# Reading a three-helix minibinder against a gamma-glutamylcyclotransferase-like protein, one mutant at a time

The starting design was a 79-residue minibinder that laid helices 1 and 3 against the target, a gamma-glutamylcyclotransferase AIG2-like domain-containing protein from Cytophaga. Structures and outcomes alike were computed here; nothing was measured.

Target sequence: MHIFVYGTLKKTYKNLNAFTAVFHANTEWLCHAVVKGDMYMKDWYPALKLGGENLVFGEIYRINSPVLLETIDQYEDAITQEEYAIKLKHLDPITSDYVRRHIRIDDMECWIYEYLGEVSERMRIENGVFEMR

Starting binder sequence: QSLLEDQKREERILLKVLKQMVPIIEEKAKKSSGDKRENYLEYASRLKSHIKDQEEGKITLLQFGLRTAEVLEKVKAED

Here is the predicted structure of the unmutated complex.
């Protein structure tokens, strides 16, 4: 299975963090990639809204373990797309920061995290690249 | 307080995934022979040792992450 990451999990971000180290050791980097979306800086973390005409630049990794995908969901404070759909149908409150979606990128089926919270134009990262400061 | 909660959550997440990696690596050893089998057994042993050190509070969370990542890179290279 594959995941597209666009923030602190990127190899090019070079984050010295315990979870990021284990993520890279337990995955295979495949390529750079882009998706259509708008990227924002929400406090200190990137927030992606899918769709539109702008581009978000990231990286695709192969995940060899379903357990890792579950742990990334916890790390990101995410619900699955299926849970999200159920909550919307039932009008239940959604307190998660992200939804994990399944999209197609360059003939690969990829997981991706879309931010569910409020954003504003002043938060926008216009070039679609989350970088080390 | 909220920082301590974040560190406890990250520790829980890492312990969960790394504990589940141990039997996966041990199964790779069972399906291997010679040096490859011995390497997988060594990597599983190192991973168990780091898990124990973290649970006993002997290392920091960052040390735990970096040391276990080093083991997993060796497993990946052995594959």

On the target, the site was mostly helical and rich in small or greasy residues: A18, F19, A21, V22 and A25, then V67, L68 and T71, with Q74 and Y75 at one edge. Binder helix 1 supplied I13, L14 and V17, plus Q20 against target V67. Binder helix 3 supplied L62, A69, L72 and E73. Polar contacts framed this core: the side chains of binder R9, E10 and K76 hydrogen-bonded to the target's backbone at Q74, at F19, and at H24 and T27, respectively. Helix 2 made no listed contact.

Each mutant below is compared with the baseline, meaning the best design so far.

## 1. V17M and L72Y

If V17M and L72Y were made together, binding to the target would probably be untouched: the prediction put this mutant about level with the baseline, which stayed as it was. V17 on helix 1 had touched target T71; M17 also reached V22 and L68. On helix 3, L72 had packed against A25, and Y72 added V22 and N26. Elsewhere, I13 lost F19 and K76 lost its hydrogen bond at H24. Those losses may have offset the new contacts, and the pairing hides what each edit did alone.

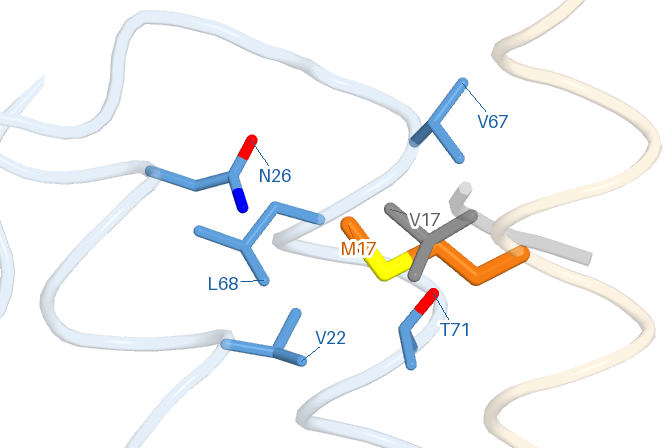
Close-up of V17M, with the old side chain in gray, the new one in orange and target residues V22, N26, V67, L68 and T71 in blue. Throughout, dashed lines are the polar contacts of just the one model drawn; some don't hold up in repeat predictions, and the text doesn't count them.

## 2. K76S

K76S was annotated, by prediction, as affinity-lowering, and plainly so. The baseline was kept. K76 sits near the end of helix 3, where its long side chain hydrogen-bonded to the target's backbone at H24 and T27. The mutant's own placement was too uncertain to show what S76 touched. Serine can still hydrogen-bond, but it is much shorter and carries no charge, so it probably could not span the same distance.

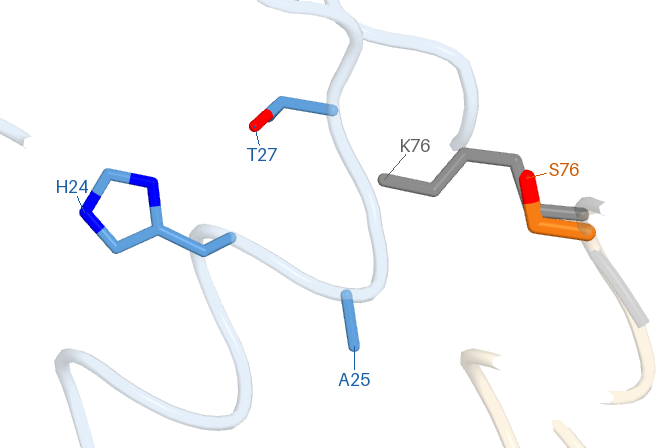
Close-up of K76S, with target residues H24, A25 and T27.

## 3. E10K and A69M

In the E10K and A69M mutant, recognition of the target was predicted to be poorer, so neither edit was carried forward. E10, on helix 1, had hydrogen-bonded to the backbone of target F19 and packed on that residue. A69, on helix 3, had rested on target A21. No reliable contacts could be read for either replacement. E10K reversed a charge and A69M put a long side chain where a methyl group had been; either change could plausibly have hurt, and this mutant cannot separate them.

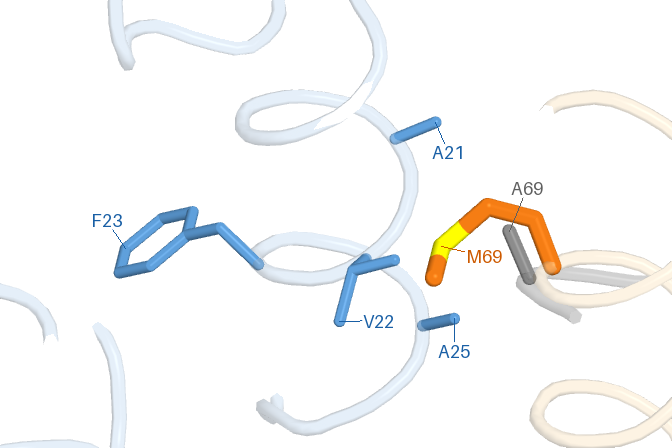
Close-up of A69M, laid onto the earlier design's pose, with target residues A21, V22, F23 and A25.

## 4. E10I

The effect of E10I on binding, judged against the baseline, was predicted to be neutral, and the baseline did not change. E10's hydrogen bond to the F19 backbone disappeared, and I10 made only light contact with target N17, A18 and F19. Binder L62 also lost its packing on N17. Isoleucine cannot replace a side-chain hydrogen bond, but it is at ease beside greasy neighbors such as A18 and F19, which may be why the predicted cost was so small.

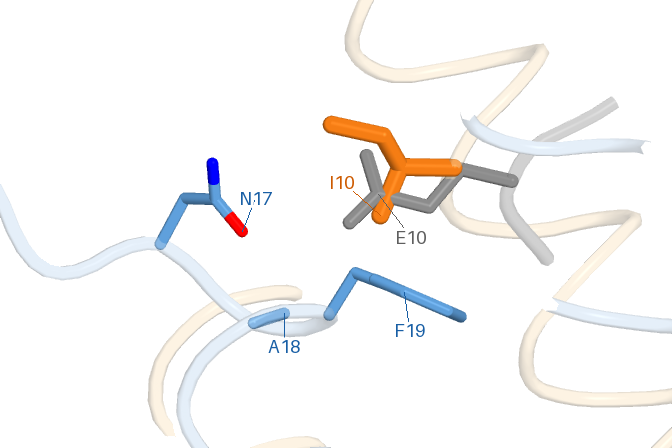
Close-up of E10I, with target residues N17, A18 and F19.

## 5. L14Y and E73Q

If L14Y and E73Q were made together, binding would probably be compromised, by a plain margin, and the baseline stood. L14 was a central helix 1 contact, packed among target A18, F19 and V22. E73, on helix 3, lay against A25. Neither new side chain could be placed with confidence. Tyrosine is bulkier than leucine and brings a hydroxyl group into greasy surroundings, a likely source of trouble, though E73Q came along with it and may share the blame.

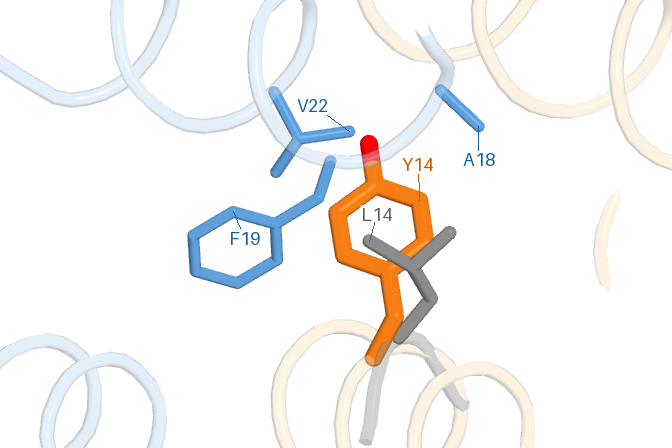
Close-up of L14Y, laid onto the earlier design's pose, with target residues A18, F19 and V22.

## 6. E10N and I13K

The E10N and I13K mutant was annotated as affinity-lowering in the predictions, again plainly, and the baseline was retained. E10 had held the F19 backbone, while I13, one turn further along helix 1, had packed on target F19, T71, Q74 and Y75. The model gave no dependable contacts for N10 or K13. Swapping a greasy isoleucine for a charged lysine probably disfavored that packing, but the shorter N10 may also have contributed.

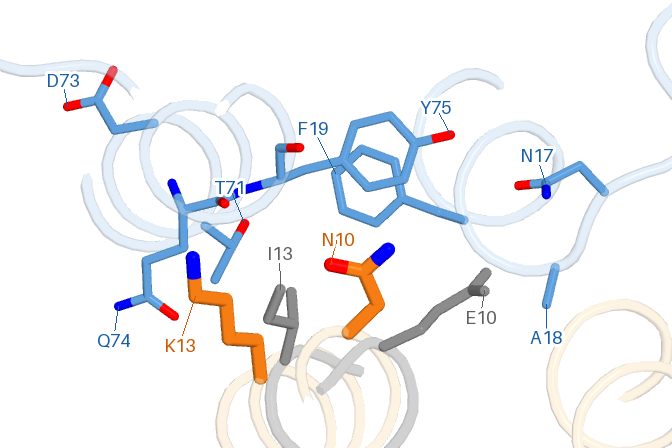
Close-up of E10N and I13K, laid onto the earlier design's pose, with target residues N17, A18, F19, T71, D73, Q74 and Y75.

## 7. E10Y

In the E10Y mutant, recognition of the target was predicted to be poorer, and the baseline remained in place. This was a single edit, so the change belongs to position 10. The starting E10 combined a hydrogen bond to the F19 backbone with packing on F19 itself; what Y10 did instead was not resolved. Since isoleucine had been tolerated here, loss of the glutamate alone is a poor explanation. Tyrosine's larger ring may simply have been too big for the space.

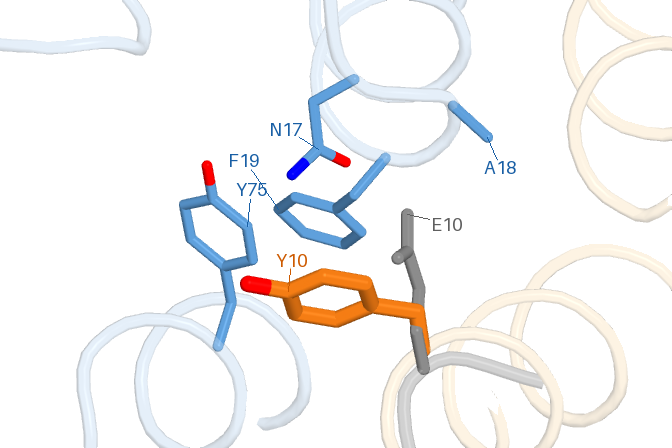
Close-up of E10Y, with target residues N17, A18, F19 and Y75.

## 8. Q54M and E78A

The effect of Q54M and E78A on binding, judged against the baseline, was predicted to be an improvement, and this mutant became the new baseline. Q54 lies on helix 2 and E78 at the far end of helix 3. Neither touched the target steadily before or after the change, so the contacts do not explain the gain. Nor can it be assigned to one edit. In the new baseline, I13 was listed against target F19 and Q74 only.

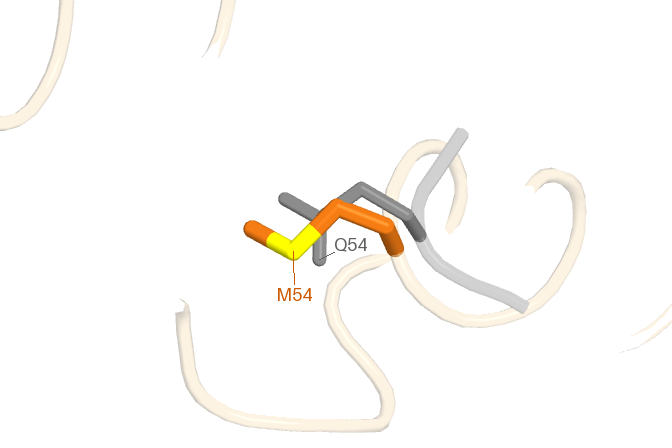
Close-up of Q54M, where no target residue is close enough to be drawn.

## 9. I13F

If I13F were made, binding would probably be badly compromised: the predicted drop was large. The baseline, with M54 and A78, was kept. I13 had packed on target F19 and Q74, and no trustworthy contacts emerged for F13. Phenylalanine is just as greasy as isoleucine, so polarity is not the issue. Its flat, bulkier ring probably did not fit a space that suited isoleucine's compact, branched shape.

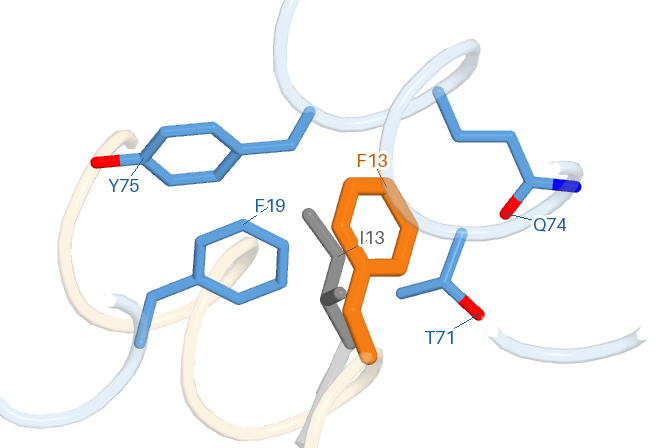
Close-up of I13F, with target residues F19, T71, Q74 and Y75.

## 10. E73D

E73D was annotated, by prediction, as strongly affinity-lowering, and it was not carried forward. E73 faced target A25 from helix 3. Aspartate keeps the negative charge but is one carbon shorter, so reach is the obvious difference, and D73 may have fallen short of A25. Even so, one contact with an alanine seems a thin basis for so large a predicted loss, and the mutant's uncertain placement leaves the rest unexplained.

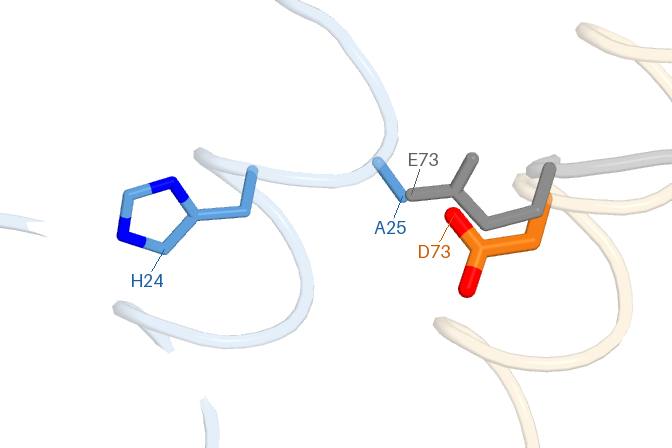
Close-up of E73D, with target residues H24 and A25.

## 11. L61M

In the L61M mutant, recognition of the target was predicted to be far poorer, and the baseline held. L61, on helix 3, had packed on target A18. Methionine is also greasy and of similar size, so this looks like a mild swap on paper. It is, however, unbranched and more flexible, and may have filled the space beside A18 less well. With no clear view of M61's contacts, that remains a tentative reading.

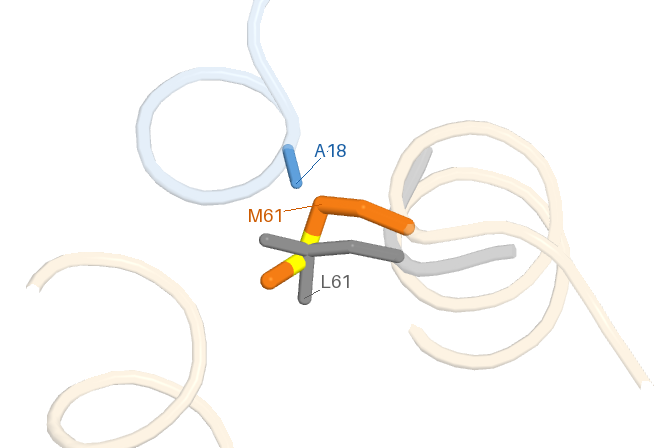
Close-up of L61M, with target residue A18.

## 12. I13E

The effect of I13E on binding, judged against the baseline, was predicted to be a large reduction, so I13 stayed. The isoleucine had packed on target F19 and Q74, and E13 could not be placed reliably. Here the likely reason is polarity: a charged carboxylate is costly to bury against a greasy residue such as F19. I13F had kept the grease and changed the shape; this edit gave up the grease itself.

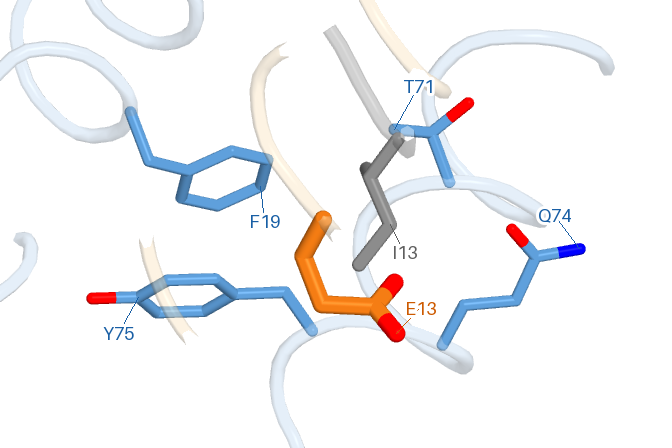
Close-up of I13E, with target residues F19, T71, Q74 and Y75.

## 13. A69M

If A69M were made on its own, binding would probably be severely compromised, and the baseline was left alone. The edit had appeared earlier beside E10K; here it was isolated. A69 had sat against target A21, one small residue on another. No dependable contacts were found for M69. The likely problem is size: methionine's long side chain needs room that an alanine-to-alanine contact does not offer.

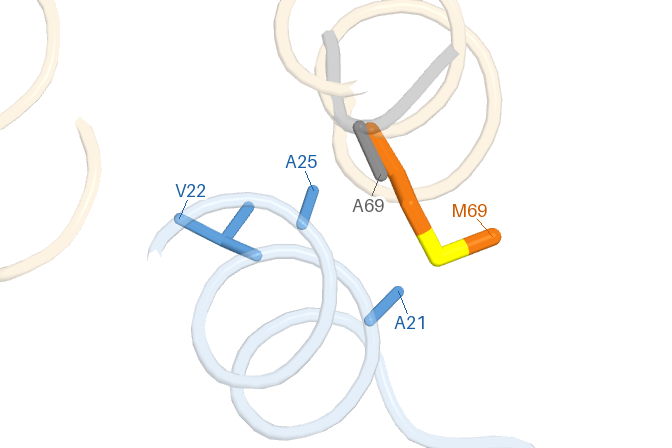
Close-up of A69M, laid onto the earlier design's pose, with target residues A21, V22 and A25.

## 14. I13V and Q20E

The I13V and Q20E mutant was annotated as affinity-lowering in the predictions, by a plain margin, and the baseline continued. I13 had packed on target F19 and Q74, and Q20, further along helix 1, on V67. Neither replacement could be placed confidently. Valine is one carbon smaller than isoleucine, and Q20E set a negative charge beside greasy V67. Either might have weakened packing, and the pair cannot be untangled.

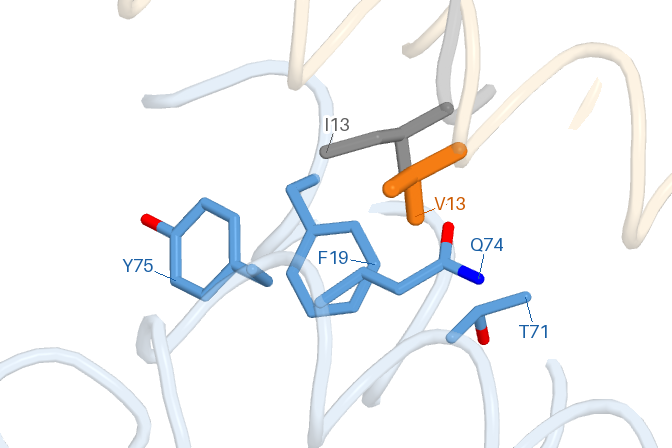
Close-up of I13V, with target residues F19, T71, Q74 and Y75.

## 15. R9L and G65W

In the R9L and G65W mutant, recognition of the target was predicted to be far poorer, and both edits were dropped. R9's side chain had hydrogen-bonded to the backbone of target Q74, something leucine cannot do. G65, on helix 3, had only grazed A18, A21 and V22. Tryptophan, the largest side chain, replaced glycine, which has none, and probably crowded that close approach. How the loss divides between the two edits is unknown.

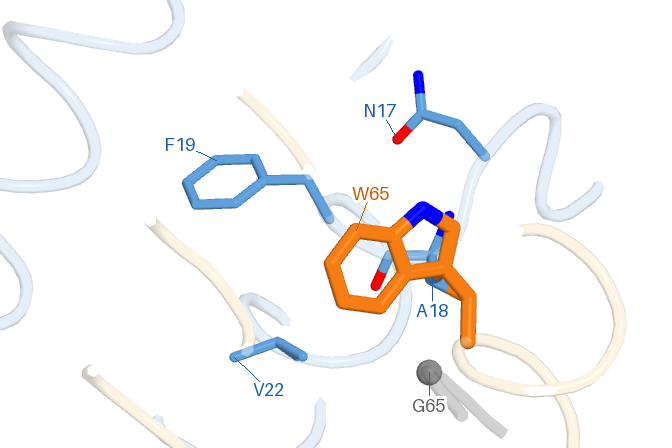
Close-up of G65W, with target residues N17, A18, F19 and V22.

## 16. L14F

The effect of L14F on binding, judged against the baseline, was predicted to be a large reduction, so L14 was kept. It had packed on target A18, F19 and V22, while F14's contacts were not resolved. Phenylalanine has no polar group, so shape and bulk are the likelier culprits than polarity. That also fits the earlier mutant carrying L14Y, although E73Q clouded that case.

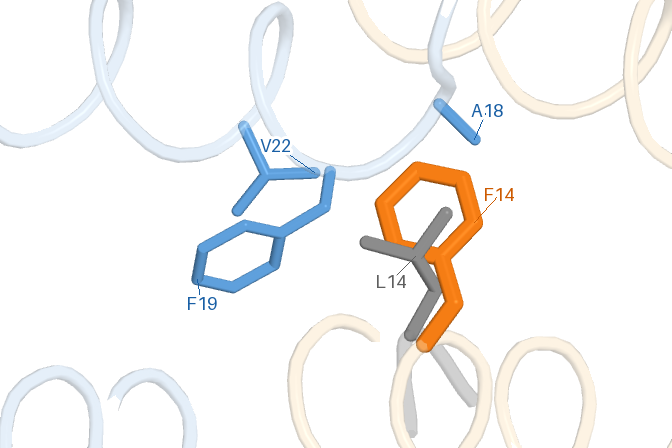
Close-up of L14F, with target residues A18, F19 and V22.

## 17. K16A

If K16A were made, binding would probably be improved, by a plain margin, and A16 joined M54 and A78 in the new baseline. K16, on helix 1, had formed a salt bridge with target E70. A16 made no steady contact, and L72 lost its packing on A25. The contact list therefore shows only losses and does not explain the gain. The modest inference is that this salt bridge was not worth much in the prediction.

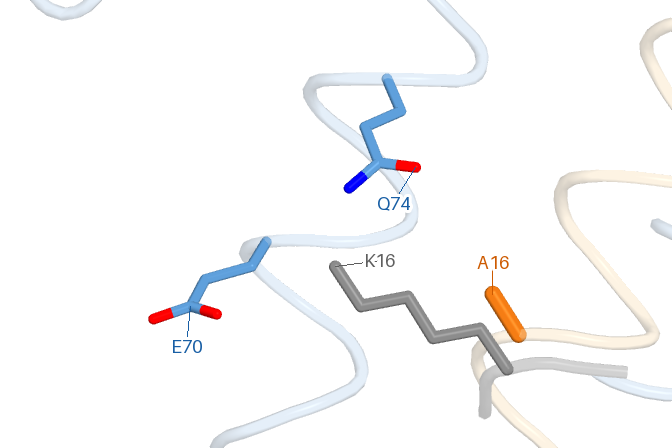
Close-up of K16A, with target residues E70 and Q74.

## 18. A69I

A69I was annotated, by prediction, as strongly affinity-lowering, and the baseline was unchanged. A69 still rested on target A21, and I69 had no reliable placement. Isoleucine is greasy, like methionine, but is branched close to the backbone. Since both the long, flexible side chain and the compact, branched one fared badly, excess bulk beside A21 is the simplest shared explanation.

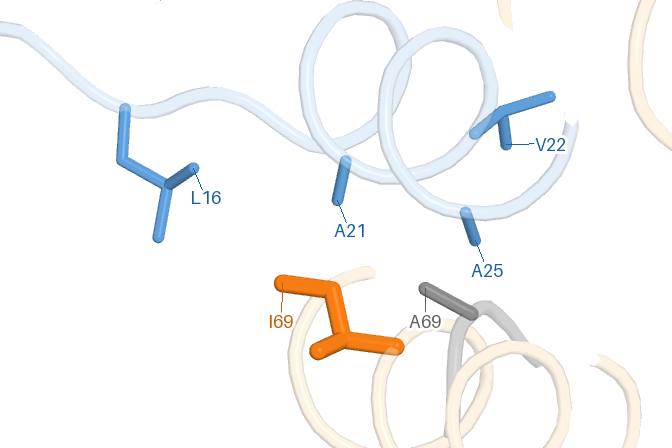
Close-up of A69I, with target residues L16, A21, V22 and A25.

## 19. V17F

In the V17F mutant, recognition of the target was predicted to be far better, and it became the new baseline. V17 had touched only target T71. F17 kept that contact and added V22, N26, V67 and L68. L72 gained packing on N26, while M21 lost its own contact there. A large, greasy ring probably suited this mostly greasy patch, which valine was too small to cover.

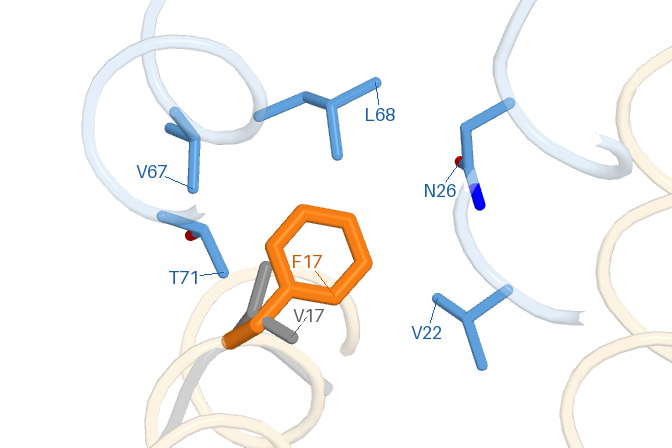
Close-up of V17F, with target residues V22, N26, V67, L68 and T71.

## The final design and what this target wants

The best design overall was this V17F mutant, which also carried K16A, Q54M and E78A. It was predicted to bind far better than the starting design, with a confidently modelled interface.

Final binder sequence: QSLLEDQKREERILLAFLKQMVPIIEEKAKKSSGDKRENYLEYASRLKSHIKDMEEGKITLLQFGLRTAEVLEKVKAAD

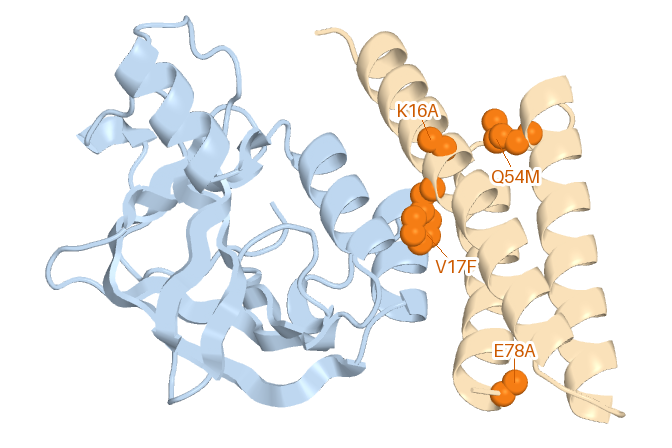
The whole final complex, with the target in pale blue, the binder in pale orange and the side chains that differ from the start as orange spheres.

The predictions favor a greasy helix 1 face whose side chains are sized position by position. Position 17 is the place for bulk: phenylalanine spread across target V22, N26, V67, L68 and T71, whereas methionine, tested only alongside L72Y, brought no net gain. Position 14 favors leucine against A18, F19 and V22, and aromatic rings are best avoided there. Position 13 favors isoleucine: phenylalanine and glutamate each looked very poor alone, and lysine and valine did poorly in company.

On helix 3, the predictions favor alanine at 69, against target A21, with larger side chains avoided. They also favor leucine at 61 and glutamate at 73, where even conservative swaps were predicted to be costly. Glycine at 65 is a sensible default, but its only test was tied to R9L.

At the polar rim, a long side chain such as lysine at 76 is favored for reaching the target's backbone around H24 and T27. Glutamate at 10 worked well and isoleucine was tolerated, but tyrosine was not. Arginine at 9 is worth keeping for its hydrogen bonds to the backbone of Q74 and, in the final model, Y75, though it was never tested alone.

Finally, a visible contact is not always a valuable one. Losing the K16 salt bridge came with a predicted gain, and so did two edits that never touched the target.